The target is the basic phospholipase A2 beta-bungarotoxin A-AL2 chain from Bungarus multicinctus.

Target sequence: NLINFMEMIRYTIPCEKTWGEYADYGCYCGAGGSGRPIDALDRCCYVHDNCYGDAANIRDCNPKTQSYSYKLTKRTIICYGAAGTCARIVCDCDRTAALCFGNSEYIERHKNIDTKRHCR

Starting minibinder sequence: MSKKTRKKVEKLDKKYNDLVDKLQETYNKRVKENGGSLPLKDVKEFAELAEFILESAAHDFYEEIKKD

Predicted starting complex, target first:
């Protein structure tokens, strides 16, 4: 669920950053999305949005409210549960995005851009 | 970004980070008290609050940066 995802994000991003700095970034991080992702961090969000879209096609699967089992370790995030289930798929979506955020350069000028102009 | 706008953005960042901390702590306490899970109704309520905080933060950051 979104609470699980927030915890993952806060665990993986640089200590001087907050999850809020990732809430409106590029063309895909935050609400909606269109156009070509503008950088590596934006591509993380693009992939995550599509991952949620794919998960939502599963019967009775709501990515924002699906609870899953996971563990935060020193080196990574571990997702539990049987492959192919809604819980496991959503956990993997969130894990992949959170790790991607931590490994991607944050470019300050890409924060809070005018998506109407720059995301065609 | 001006020094005045930077201070306002830092204040908003602290406000929303504190809200997320409290939401996470409350969620974790409830899950622990319920033996590791919560009913779907409760999960929906927490998810709606998280989404509201996210949307409010994005709006407030945008409005402050836009004024600069």

All structures and binding outcomes here are computed predictions, with no experiment behind them.

## Variant 1: Tyr16

With methionine in place of the binder's Tyr16, predicted binding is diminished. This first-helix tyrosine has no steady target contact, yet without it the binder cannot be placed reliably. The contacts do not explain the loss, and the starting design remains the template.

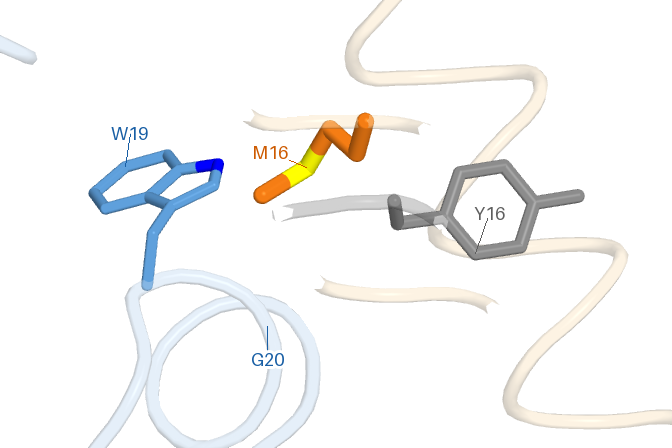
Methionine (orange) in place of binder Tyr16 (gray), with target Trp19 and Gly20 (blue). Only one of the repeated predictions is pictured each time, with dashes for its possible hydrogen bonds; some don't hold up in repeat predictions, and the text doesn't count them.

## Variant 2: Ala47

When it comes to valine in place of Ala47, modelled binding gets much better. On the binder's second helix, alanine only grazes target Leu2, Lys64 and Thr65, whereas valine packs against all three. Its two extra methyl groups probably fill a gap. This variant becomes the template.

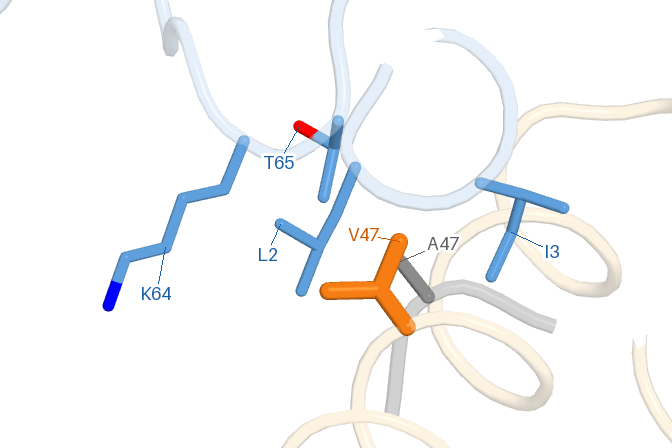
Valine in place of Ala47, with target Leu2, Ile3, Lys64 and Thr65.

## Variant 3: Asp13

If the binder acquires tyrosine in place of Asp13, the complex is expected to be about as stable as before. The first-helix aspartate forms a salt bridge with target Lys111 but sits near the like charge of Glu21. Tyrosine rests against target Gly20, Glu21 and Lys111 and hydrogen-bonds to Asn112, which loses its packing with binder Phe61. Gains and losses may cancel, and the template stays.

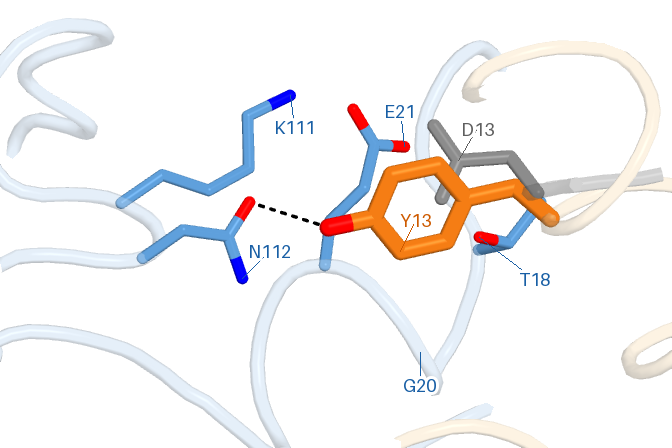
Tyrosine in place of Asp13, with target Gly20, Glu21, Lys111 and Asn112.

## Variant 4: Phe46 and Ala50

With tyrosine in place of Phe46 and glutamate in place of Ala50, predicted affinity comes out far behind the template's. Either ring at position 46 meets target Ile3. Alanine only brushes target Leu2, Ile3 and Met6, while glutamate presses against the latter two, and contacts shift elsewhere. Both second-helix substitutions bring polar groups to a hydrophobic patch, a likely cost, but neither can be blamed alone.

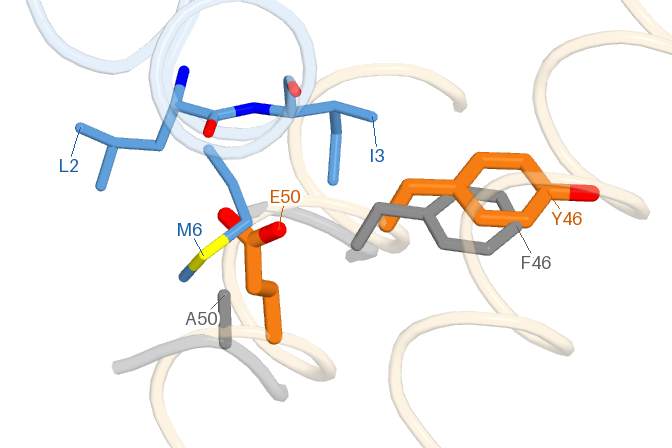
Tyrosine in place of Phe46 and glutamate in place of Ala50, with target Leu2, Ile3 and Met6.

## Variant 5: Val43 and Val47

For asparagine in place of Val43 and tyrosine in place of Val47, the computed consequence is a large loss of binding. The valines together cover target Asn1, Leu2, Lys64 and Thr65, and the variant has no dependable bound structure. Added polarity, added bulk or both could be responsible.

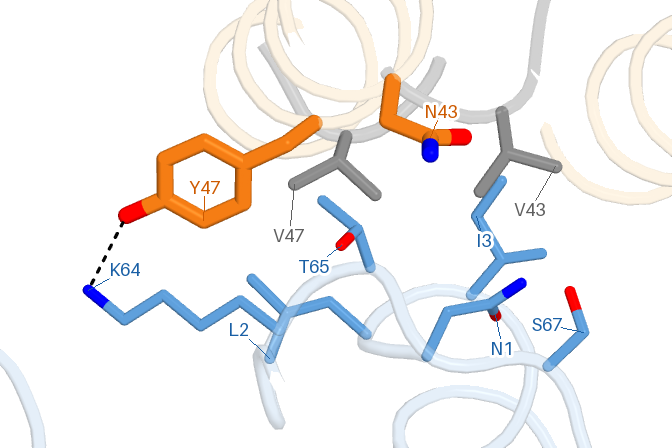
Asparagine in place of Val43 and tyrosine in place of Val47, with target Asn1, Leu2, Lys64 and Thr65.

## Variant 6: Phe46

With tryptophan in place of Phe46, predicted binding is greatly diminished. Phenylalanine lies against target Ile3, but tryptophan leaves the binder's placement uncertain. The double ring may be too large for this space.

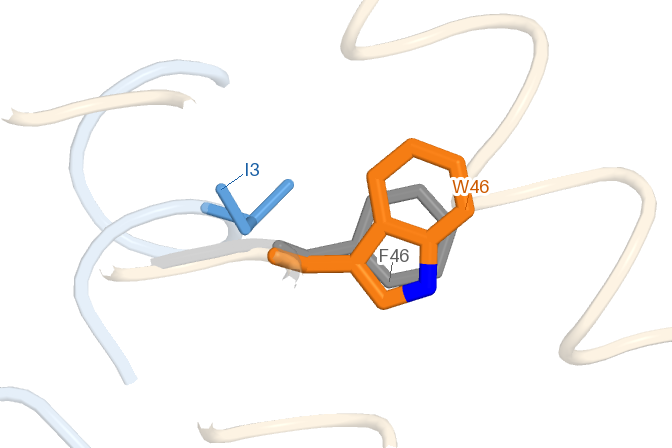
Tryptophan in place of Phe46, laid onto the template's pose, with target Ile3.

## Variant 7: Asp13

As for valine in place of Asp13, modelled binding stays about where it was. Valine just reaches target Thr18. Losing the attraction to target Lys111 may be offset by escaping the repulsion from Glu21. The template keeps aspartate.

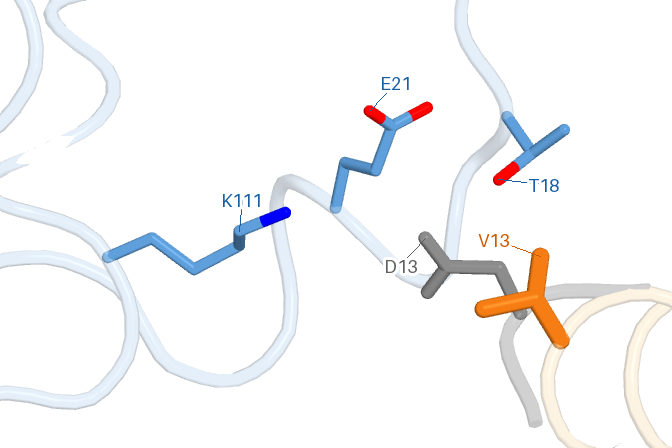
Valine in place of Asp13, with target Thr18, Glu21 and Lys111.

## Variant 8: Tyr27

If the binder takes histidine in place of Tyr27, the complex is expected to be less stable. Both rings reach from the first helix to target Ile3, but histidine lacks tyrosine's hydrogen bond to target Asn1. A new bond from binder Gln24 to the backbone of target Ile3 apparently fails to compensate.

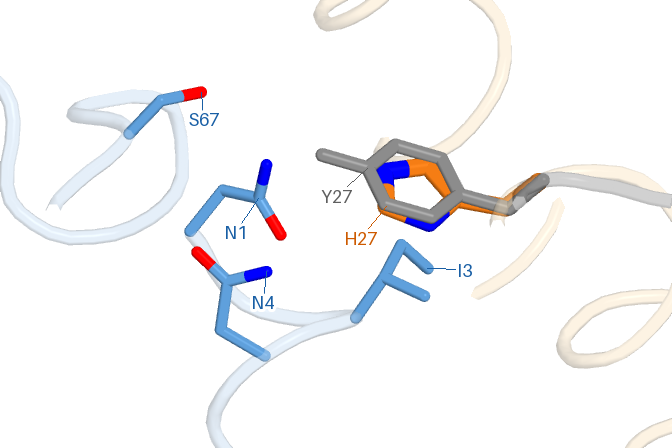
Histidine in place of Tyr27, with target Asn1, Ile3, Asn4 and Ser67.

## Variant 9: Tyr27

With glutamine in place of Tyr27, predicted affinity falls far behind the template's, and no convincing complex emerges. Glutamine can form hydrogen bonds but has no ring to lay against target Ile3. Set beside histidine, it suggests that both tyrosine's ring and its hydroxyl matter.

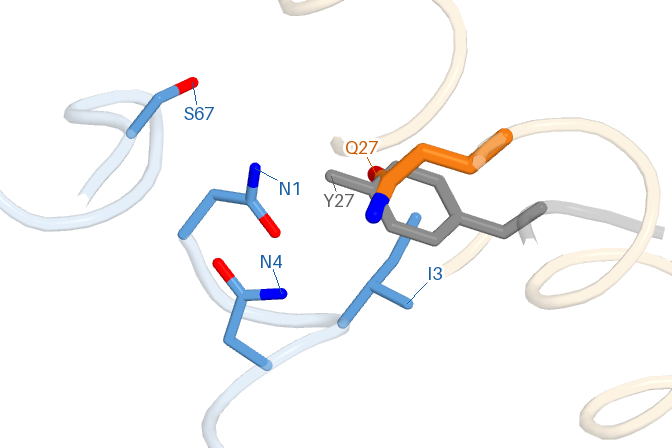
Glutamine in place of Tyr27, with target Asn1, Ile3, Asn4 and Ser67.

## Variant 10: Lys15 and Val43

Glutamate in place of Lys15, together with alanine in place of Val43, brings a large loss in computed binding. Binder Lys15 has no lasting target contact, whereas Val43 sits against target Asn1 and Thr65. The variant cannot be positioned with confidence. Trimming the valine is a plausible cause, but the charge reversal may contribute.

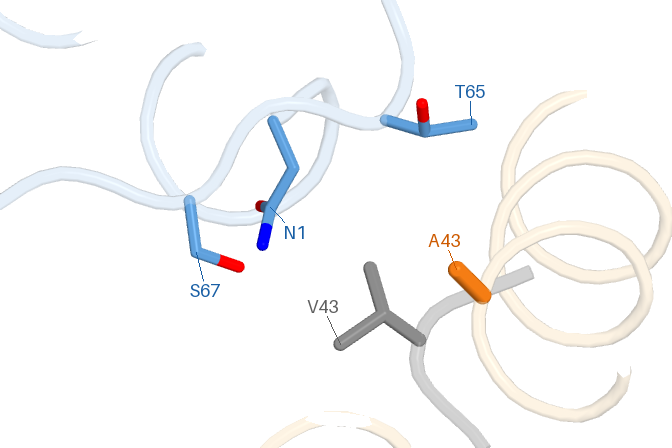
Alanine in place of Val43, with target Asn1, Thr65 and Ser67.

## Variant 11: Asp13

With histidine in place of Asp13, predicted binding is roughly preserved. Histidine leans on target Lys111 without the salt bridge, and removes the negative charge near target Glu21. The trade again seems even, and the template is unchanged.

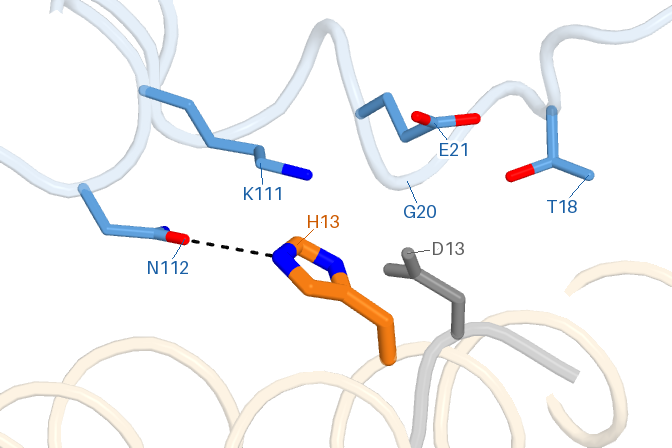
Histidine in place of Asp13, with target Glu21, Lys111 and Asn112.

## Variant 12: Ile65

When it comes to serine in place of Ile65, modelled binding stays about level. Isoleucine, near the end of the binder's second helix, touches target Asn112, while serine finds no steady partner. That contact appears dispensable, though the template retains isoleucine.

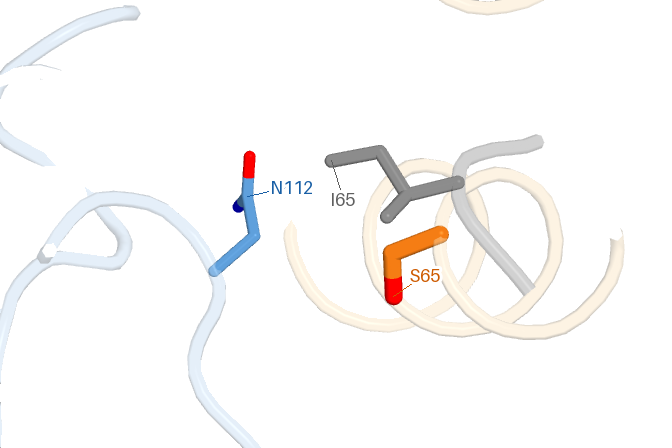
Serine in place of Ile65, with target Asn112.

## Variant 13: Ala58

Given lysine in place of Ala58, the complex is expected to be more stable. From the binder's second helix, alanine scarcely reaches Asp24 in a target loop, whereas lysine lies against it. Length and opposite charge probably help, although no salt bridge appears. This variant becomes the template.

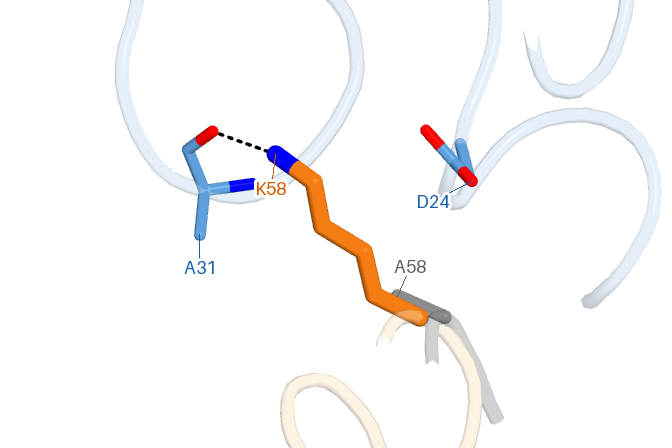
Lysine in place of Ala58, with target Asp24 and Ala31.

## Variant 14: Tyr62

With arginine in place of Tyr62, predicted affinity comes out ahead of the template's. One turn beyond binder Lys58, tyrosine makes no consistent target contact. Arginine forms a salt bridge with target Asp24, rests against Asn112 and hydrogen-bonds to the Ile113 backbone. These gains seem to outweigh losing binder Asp13's bridge to target Lys111 and binder Phe61's packing with target Asn112. Arginine is carried forward.

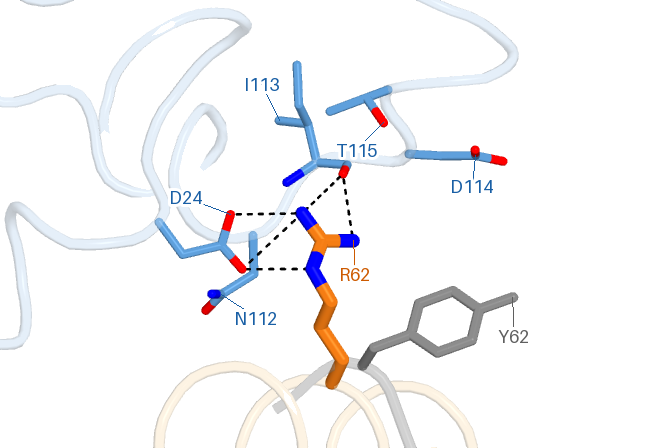
Arginine in place of Tyr62, with target Asp24, Asn112 and Ile113.

## Variant 15: Val20 and Phe61

For leucine in place of Val20 and methionine in place of Phe61, the computed consequence is a gain in binding. Leucine, like valine, reaches from the first helix to target Met6 and Trp19, perhaps fitting more snugly. Methionine gives up phenylalanine's faint touch on target Asn112.

Elsewhere, binder Asn17 gains a hydrogen bond to the target's Trp19 backbone, and binder Asn28 gains one to target Glu7. Binder Asp21 now contacts target Trp19, while binder Leu54 no longer does. Neither substitution can be credited alone, and both enter the template.

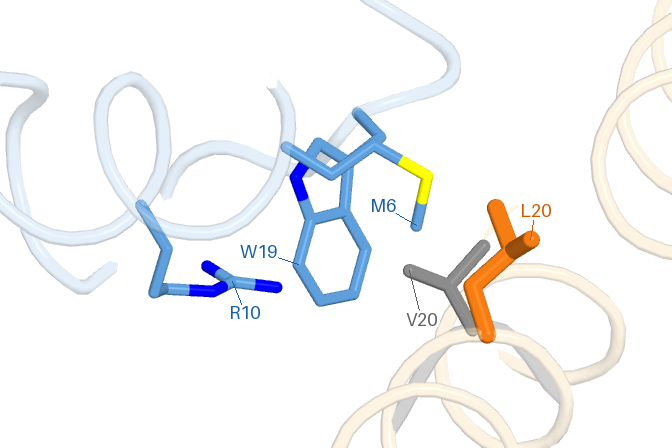
Leucine in place of Val20, with target Met6, Arg10 and Trp19.

## Variant 16: Val47

With tyrosine in place of Val47, predicted binding is greatly diminished. Valine fits against target Leu2 and Thr65, while tyrosine yields no reliable bound arrangement. Here the substitution is harmful without any change at position 43, probably because the ring overfills a space that alanine underfills.

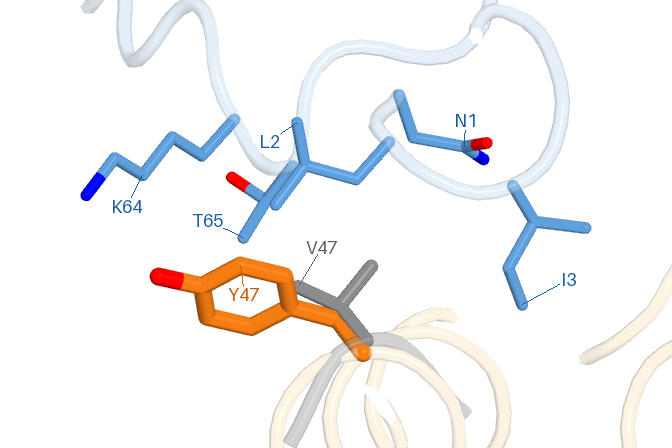
Tyrosine in place of Val47, with target Leu2, Lys64 and Thr65.

## What the predictions favor

The best design is variant 15, predicted to bind far better than the start. It carries Leu20, Val47, Lys58, Met61 and Arg62.

Final sequence: MSKKTRKKVEKLDKKYNDLLDKLQETYNKRVKENGGSLPLKDVKEFVELAEFILESAKHDMREEIKKD

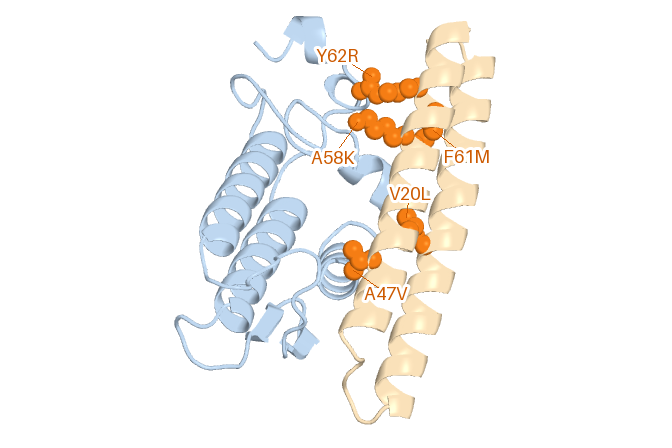
The final complex, with the target pale blue, the binder pale orange and the side chains that differ from the start as orange spheres.

The predictions favor closely fitted side chains around the target's N-terminus and its Lys64–Thr65 loop. On the binder, that means valine at 47, phenylalanine at 46, a hydrogen-bonding tyrosine at 27 and probably valine at 43. An aliphatic residue at 20 suits target Met6 and Trp19. Long, positive side chains at 58 and 62 suit target Asp24, while binder Asp21 and Glu51, never varied, form salt bridges with target Arg10 and Lys64 respectively. Binder positions 13 and 65 tolerate the substitutions tried.

The predictions argue against oversized rings at 46 or 47, shorter side chains at 27 and, less certainly, polar groups facing target Ile3 and Met6. They also favor keeping binder Tyr16, a reminder that a residue without steady target contacts is not necessarily free to change.